# Designing a nanobody against a Chitinophaga sorting-domain protein

The target is a T9SS type A sorting domain-containing protein from Chitinophaga pinensis, possibly just one domain of it.

Target sequence: MGKDAHTMGKNILLYPNPAQSSIRFQFSAQQARMSIFDAVGRQVVPASVIYAGQAIDISQLPTGVYLIQLDINGKKTVKHLLKTAE

Starting nanobody: EVQLLESGGGLVQPGGSLRLSCAASGRTSDLLSMGWFRQAPGKGREFVATILLDIDHAYYGDSVKGRFTISRDNSKNTAYLQMNSLRAEDTAVYYCAAPDEASPGFVREDRFDYWGQGTQVTVSS

The two are predicted to dock like this:
């Protein structure tokens, strides 16, 4: 939820969501460290560096709900991902 | 701080239905989810269901999937648990719960920081 062009909330977007085979993030920093966890907290995608707009392949993840953690300059943000069948 | 208040528990016959409510108050704008756990006599707390508020998506424990439906009313910061086809094994104290922010393992009891006092559901003929 934002106000104007420079909002006070998080400007991190995950899309698409639901997603089938790939996702992207929109954020203003140069890079983020991303990790993906399943519902019970098991890490299913190891931490790696990603860049804004980068296509991230999730085709290997089973259908389900996941938690994605982004670390940007030491600050952590969480998004839930709904992975659906193709 | 978030405070959670359950209501709607009671006595119901097998096969019956019951609707629980969980009203959240305090600092609720940061909530990522609201969920339900239950505790039968002599047992630990069992995950029942959660609604993931950022994607408006329900996630269910295996023992209740297909019988229970979780939903929310955004205008009232309230989550609902519709319990259909109730069985004796559903007898328990039902607790509403919410995590603090940024916690992997969103179905695990130890990831939830705020808890209501519980509401009793008894399924008996």
């Amino acid at each position: 939820m934002g106000k104007d062009a420079h909002t006070m909330g998080k400007n991190i977007l995950l899309y698409p969501n639901p997603a089938q085979s790939s996702i992207r993030f929109q954020f203003s920093a140069q890079q983020a460290r991303m990790s993906i966890f399943d519902a019970v907290g098991r890490q299913v995608v190891p931490a790696s560096v990603i860049y804004a707009g980068q296509a991230i392949d999730i085709s290997q993840l089973p259908t389900g709900v996941y938690l994605i953690q982004l670390d940007i300059n030491g600050k952590k943000t969480v998004k839930h991902l709904l992975k659906t069948a193709e | 701080e978030v405070q959670l208040l359950e209501s709607g528990g009671g006595l119901v016959q097998p096969g019956g239905s019951l609707r629980l409510s969980c009203a959240a108050s305090g600092r609720t704008s940061d909530l990522l989810s609201m969920g339900w756990f239950r505790q039968a006599p002599g047992k630990g707390r069992e995950f029942v269901a959660t609604i993931l508020l950022d994607i408006d998506h329900a996630y269910y424990g295996d023992s209740v999937k297909g019988r229970f439906t979780i939903s929310r009313d955004n205008s009232k910061n309230t989550a609902y648990l519709q319990m259909n086809s109730l069985r004796a094994e559903d007898t328990a104290v039902y607790y509403c719960a919410a995590p603090d922010e940024a916690s992997p393992g969103f179905v695990r009891e130890d990831r939830f920081d705020y808890w209501g006092q519980g509401t009793q559901v008894t399924v008996s003929s």

Numbering is sequential along each chain, not by an antibody scheme. All structures and binding effects are computed estimates, still needing experimental confirmation.

The target site combines a loop at Ala39 to Gly41 with strands carrying Phe37, Val65, Leu67, Val78, His80 and Leu82. Initially, the binder's CDR2 gathers around target His80, while CDR3 hydrogen-bonds to the backbone of target Ala39.

All mutations are in the binder. Each candidate is compared with the parent sequence, the best so far, and its mutations carry forward only if it wins.

## Candidate 1

Looking at Ser103 to Arg with Gly105 to Asn, the predicted binding verdict is strongly unfavorable. Arg103 only grazes the target. Asn105 hydrogen-bonds to the backbone of target Val40, but binder Val107 loses its backbone bond to target Ala39. Replacing the flexible glycine may distort the loop.

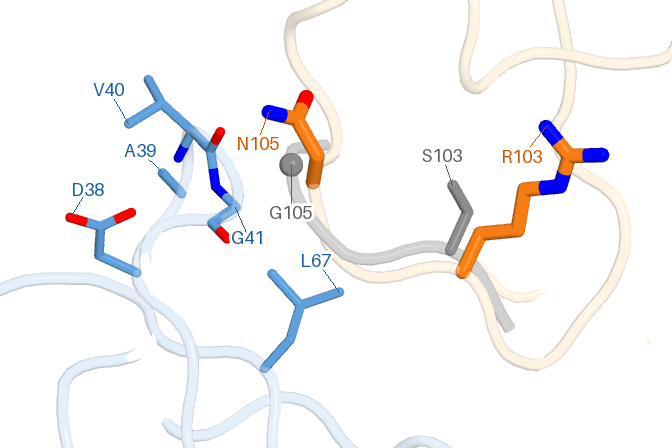
Gly105 to Asn and Ser103 to Arg near target Ala39, Val40 and Leu67, with old side chains gray, new ones orange and target residues blue. Each close-up shows one of several predicted models, with close polar atoms joined by dashes; some don't hold up in repeat predictions, and the text doesn't count them.

## Candidate 2

Relative to the parent sequence, His57 to Phe with Arg108 to Asp is predicted to disfavor complex formation. Phe57 keeps target Leu82 and adds Val65, but the short, charged Asp108 hardly reaches target Val40, where arginine's long chain rested. Binder Phe106 also leaves target His80, so the losses may outweigh the gains.

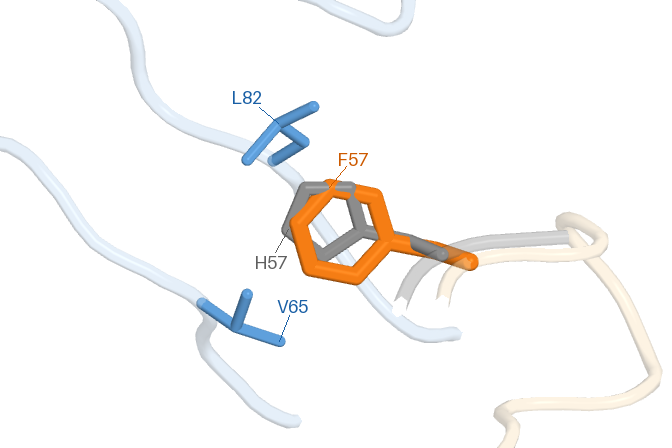
His57 to Phe beside target Val65 and Leu82.

## Candidate 3

Ile55 to Tyr with Val107 to Gln is evaluated for binding, and the computed call is strongly unfavorable. Ile55 originally packs against target His80, and Val107 against Ala39 and Val40. Larger, more polar replacements may fit poorly, but no reliable binding geometry emerges to test that idea.

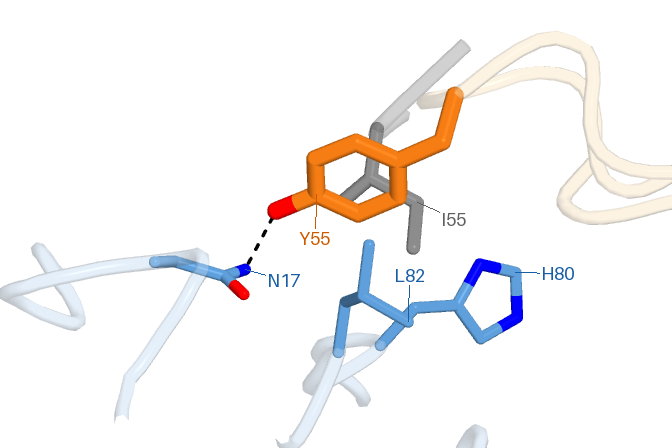
Ile55 to Tyr with target Asn17, His80 and Leu82.

## Candidate 4

For Tyr59 to Phe with Gly105 to Pro, the expected effect on affinity is detrimental. Without the hydroxyl, residue 59 keeps target Val65 but loses Ala39. Pro105 meets target Val40, yet binder Pro104 leaves target Phe37 and Phe106 loses its backbone bond to target Ala39. Proline may constrain this stretch awkwardly.

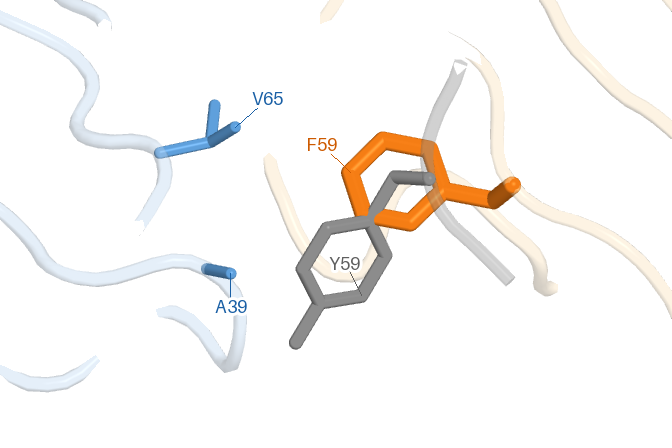
Tyr59 to Phe beside target Ala39 and Val65.

## Candidate 5

Binding-wise, the variant with Leu52 to Ile and Val107 to Ile is predicted to be impaired. Both conservative mutations preserve their contacts: residue 52 with target Val65 and His80, residue 107 with Ala39 and Val40. The contacts do not explain the decline.

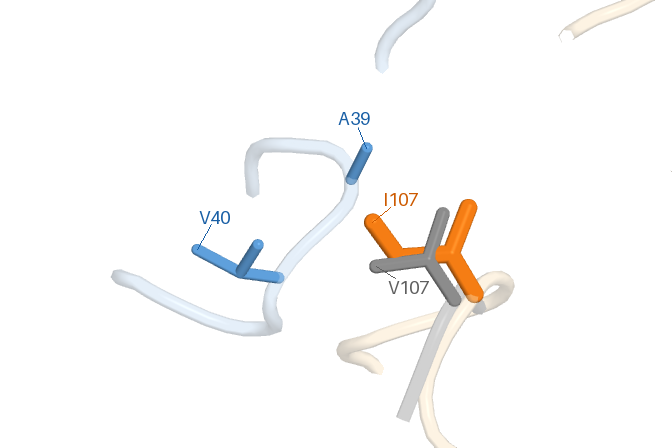
Val107 to Ile beside target Ala39 and Val40.

## Candidate 6

Looking at Gly105 to Pro with Phe106 to Asn, the modelled binding verdict is strongly unfavorable. Phe106 normally bridges target Ala39, Val65 and His80, whereas the small, polar asparagine merely brushes the target loop. The binder shifts and both backbone bonds to Ala39 disappear. Pro105 reaches target Ala39, Leu67 and His80, apparently without compensating.

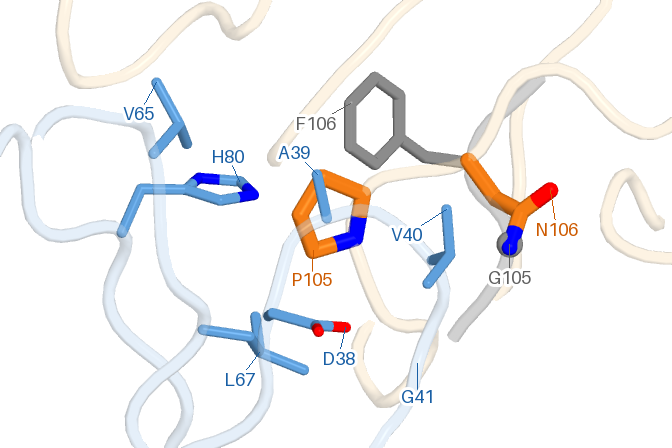
Gly105 to Pro and Phe106 to Asn near target Ala39, Val65, Leu67 and His80, with the old binder overlaid on the new pose.

## Candidate 7

Relative to the parent sequence, Ala102 to Pro with Ser103 to Ala is predicted to favor complex formation. Residue 102 still packs against target Val78, and residue 103 still skims Leu67. Unchanged contacts offer no explanation, though proline might hold CDR3 in a useful shape. Both mutations join the parent sequence.

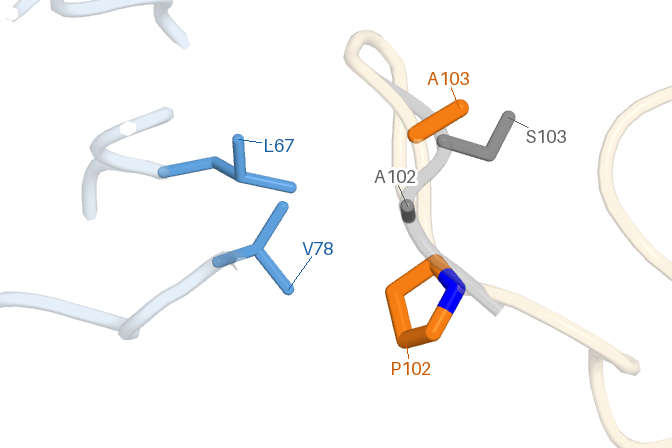
Ala102 to Pro and Ser103 to Ala near target Leu67 and Val78.

## Candidate 8

Leu32 to Lys with His57 to Tyr is assessed for binding, and the computed call is unfavorable. Tyr57 adds target Val65 to the existing Leu82 contact. In CDR1, Lys32 loses leucine's light touch on target Val78 and His80, and its charge may suit that surface poorly.

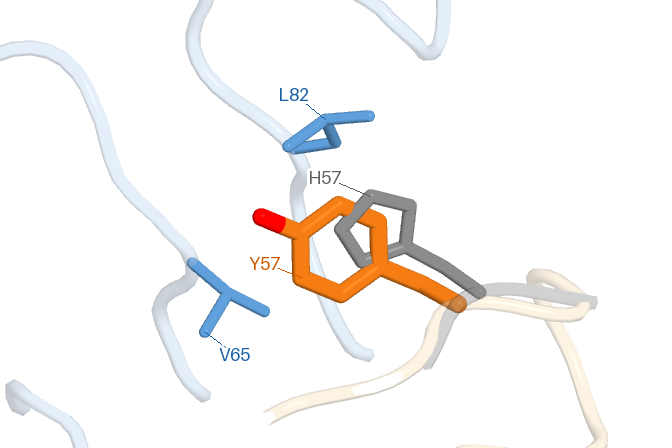
His57 to Tyr beside target Val65 and Leu82.

## Candidate 9

For Pro104 to Gly with Phe106 to Leu, the expected effect on affinity is highly detrimental. Gly104 gives up target Phe37. Leu106 keeps the ring's packing partners, but the binder shifts and both backbone bonds to target Ala39 vanish. Exchanging proline for glycine plausibly loosens CDR3.

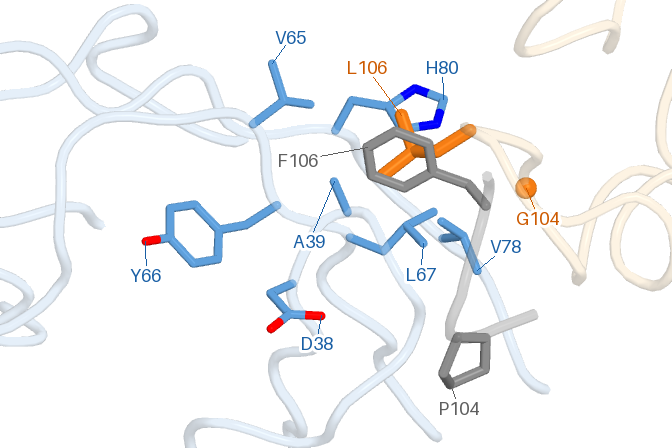
Pro104 to Gly and Phe106 to Leu near target Ala39, Val65, Leu67 and His80.

## Candidate 10

Binding-wise, the variant with Phe106 to Trp and Arg108 to Val is predicted to be severely impaired. Trp106 retains its backbone bond and spreads onto target Asp38, Tyr66 and Leu67, while Val108 still meets target Val40. Broader contact does not account for this result; the larger ring may crowd the site.

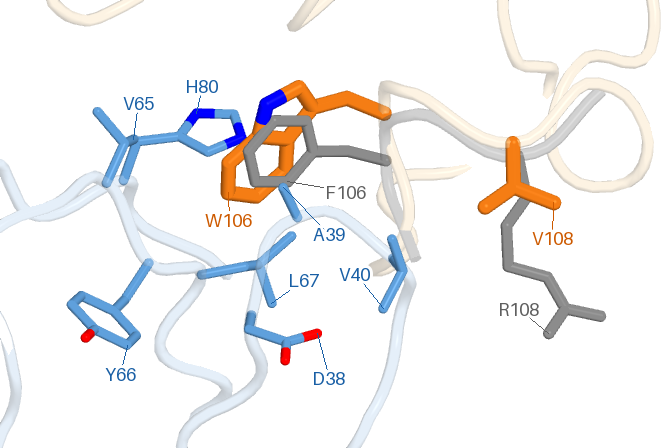
Phe106 to Trp and Arg108 to Val near target Ala39, Val40, Val65 and Leu67.

## Candidate 11

Looking at Pro104 to Tyr with Arg108 to Ser, the predicted binding verdict is strongly unfavorable. Tyr104 keeps target Phe37, reaches Val78 and hydrogen-bonds to Gln69. However, little Ser108 scarcely meets target Val40, and binder Val107 loses its backbone bond to target Ala39. The new contacts may come at the expense of loop alignment.

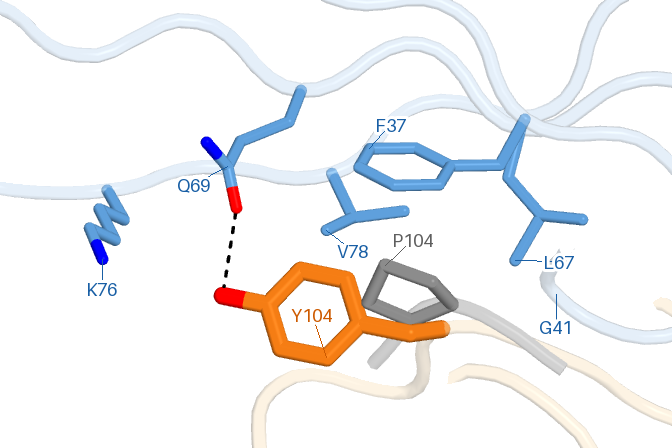
Pro104 to Tyr near target Phe37, Gln69 and Val78.

## Candidate 12

Relative to the parent sequence, Leu52 to Asn with Pro102 to Val is predicted to disfavor complex formation greatly. The complex cannot be modelled with confidence. Putting a polar group where leucine meets target His80 could be costly, as could freeing the backbone beside target Val78.

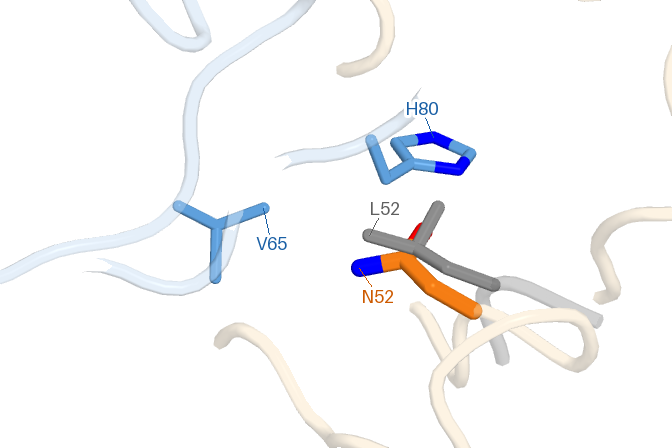
Leu52 to Asn with target Val65 and His80.

## Candidate 13

Leu52 to Trp with Pro102 to Gly is evaluated for binding, and the computed call is strongly unfavorable. Trp52 extends from target His80 to Ala39 and Val65, but binder Tyr59 loses Val65 and Phe106 loses His80, suggesting competition for space. Gly102, lacking a side chain, nearly abandons target Val78.

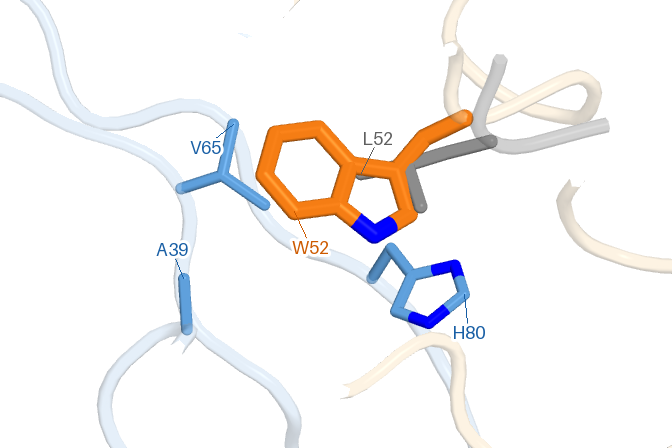
Leu52 to Trp beside target Ala39, Val65 and His80.

## Candidate 14

For Pro104 to Leu with Phe106 to Leu, the expected effect on affinity is highly detrimental. Leu104 keeps target Phe37 and adds Gln69 and Val78, while Leu106 trades target His80 for Leu67. Binder Val107 loses its backbone bond to target Ala39, as with every replacement of Pro104 so far. This suggests the proline positions the loop.

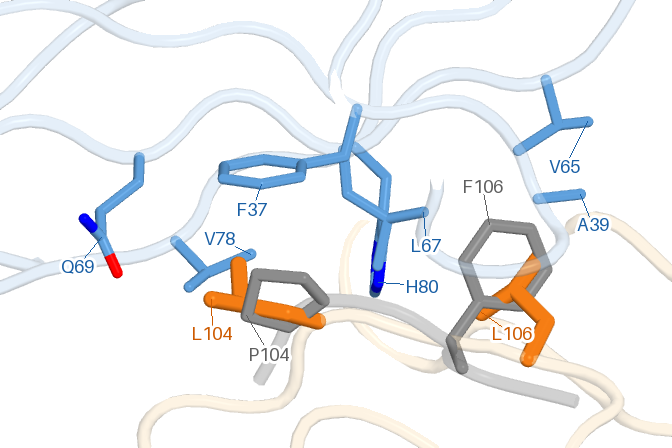
Pro104 to Leu and Phe106 to Leu near target Phe37, Ala39, Val65 and His80.

## Candidate 15

Binding-wise, the variant with Asp54 to Glu and Phe106 to Trp is predicted to be much impaired. Asp54 hydrogen-bonds to both the backbone and side chain of target His80. The longer glutamate keeps only the backbone bond and leans on target Lys79, so length may matter even with charge preserved. Trp106 again spreads widely.

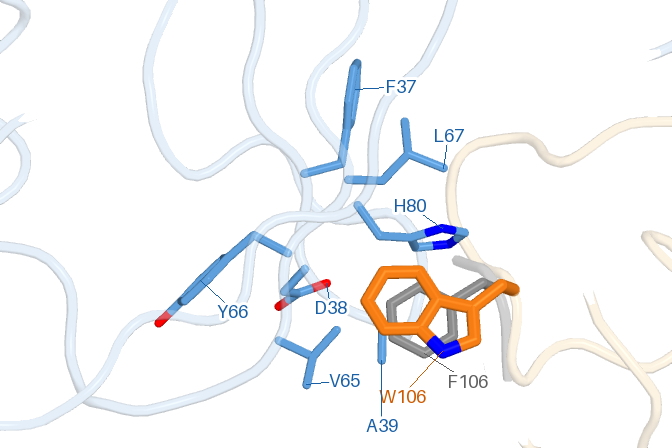
Phe106 to Trp near target Asp38, Ala39, Val65, Tyr66, Leu67 and His80.

## Candidate 16

Looking at Leu32 to Thr with Ile55 to Asn, the modelled binding verdict is strongly unfavorable. The shorter Thr32 no longer brushes target Val78. Asn55 exchanges packing against target His80 for a hydrogen bond to its backbone, which may not repay the loss of nonpolar cover.

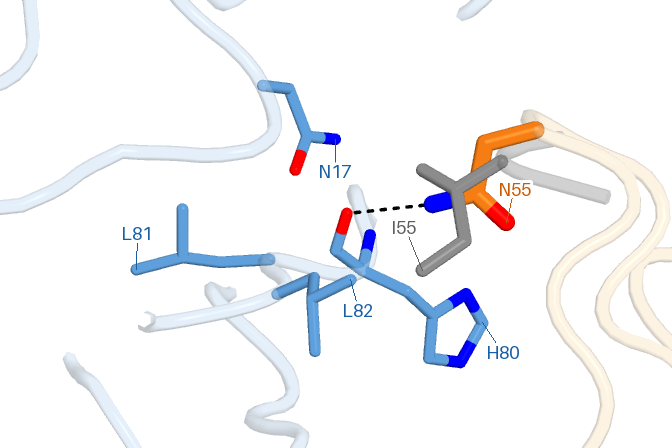
Ile55 to Asn near target Asn17, His80 and Leu82.

## Candidate 17

Relative to the parent sequence, Tyr59 to His with Phe106 to Tyr is predicted to disfavor complex formation markedly. The smaller His59 loses both target Ala39 and Val65. Tyr106 keeps its backbone bond but no longer packs against target His80, perhaps because its hydroxyl is hard to accommodate.

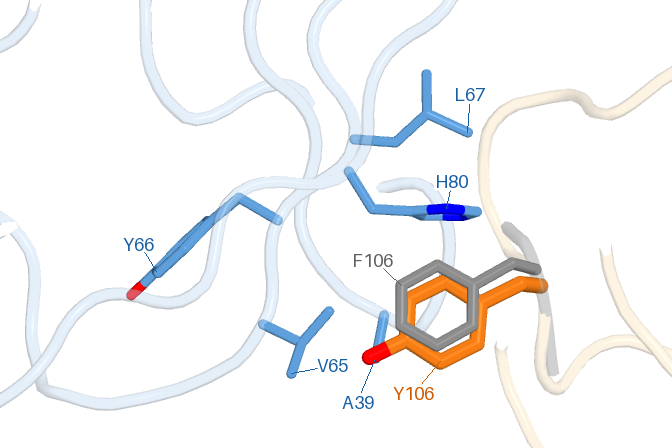
Phe106 to Tyr near target Ala39, Val65 and His80.

## Candidate 18

Leu52 to Met with Asp54 to Lys is assessed for binding, and the computed call is strongly unfavorable. Both original residues contact target His80, and the candidate finds no dependable placement. Lysine cannot accept aspartate's hydrogen bonds and brings positive charge near target Lys79, a plausible cause, though methionine may contribute.

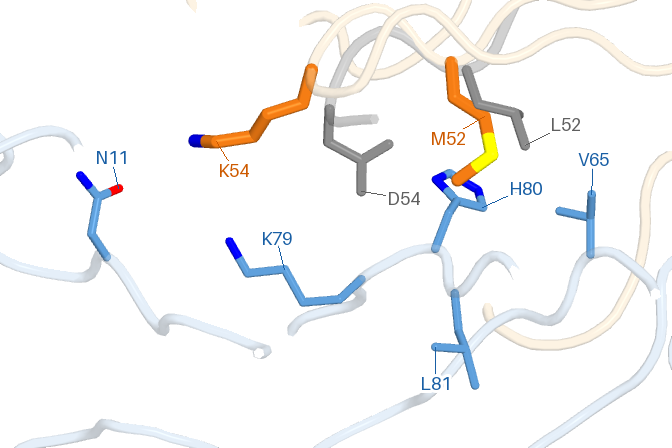
Leu52 to Met and Asp54 to Lys near target Val65, Lys79 and His80, with the variant overlaid on the earlier pose.

## Candidate 19

For His57 to Tyr with Pro99 to Ala, the expected effect on affinity is beneficial, and both carry forward. Tyr57 again spans target Val65 and Leu82. Neither residue at 99 makes steady target contact, but binder Pro102 gains packing against target Lys76 and Thr77 and a backbone hydrogen bond to Gln69. Ala99 may let CDR3 settle closer. Tyr57 also appears in losing candidate 8, so its partner mutation evidently matters.

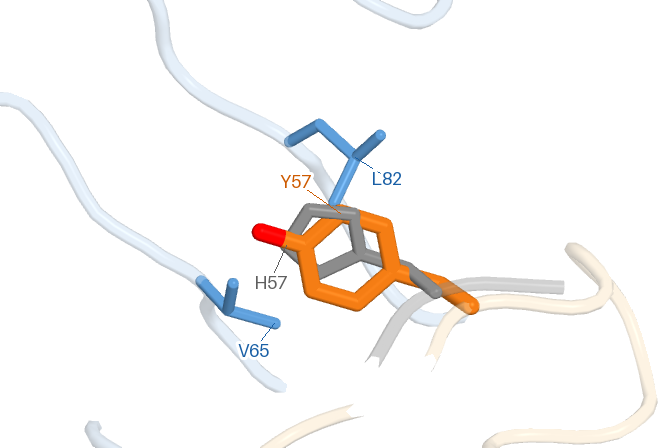
His57 to Tyr beside target Val65 and Leu82.

## The resulting design

Candidate 19 is the overall best, with a confidently modelled interface and predicted binding far better than the start. It carries His57 to Tyr, Pro99 to Ala, Ala102 to Pro and Ser103 to Ala.

Final nanobody: EVQLLESGGGLVQPGGSLRLSCAASGRTSDLLSMGWFRQAPGKGREFVATILLDIDYAYYGDSVKGRFTISRDNSKNTAYLQMNSLRAEDTAVYYCAAADEPAPGFVREDRFDYWGQGTQVTVSS

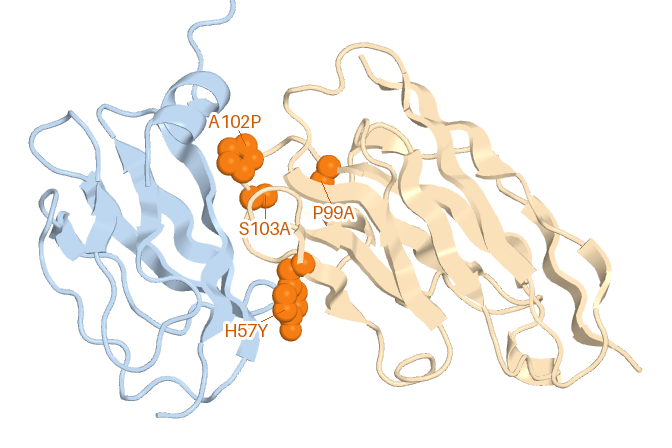
The final complex, with the target pale blue, the binder pale orange and changed side chains as orange spheres.

## What this target wants

Because mutations come in pairs, individual preferences remain inferences. In CDR2, the predictions favor short, acidic Asp54 bonding to target His80, flanked by nonpolar Leu52 and Ile55. Tyr57 and Tyr59 supply aromatic cover for target Val65, Leu82 and Ala39. In CDR1, nonpolar Leu32 meets target Val78.

In CDR3, they favor Pro102 against target Val78, Pro104 against Phe37, and small residues at 99, 103 and 105. Phe106 and Val107 pair hydrophobic packing with backbone bonds to target Ala39, while the long Arg108 rests on target Val40.

The predictions argue against replacing Phe106, whether with larger, smaller or more polar residues, against polar substitutes for the nonpolar contacts, and against extra contacts gained at the cost of the backbone bonds to target Ala39.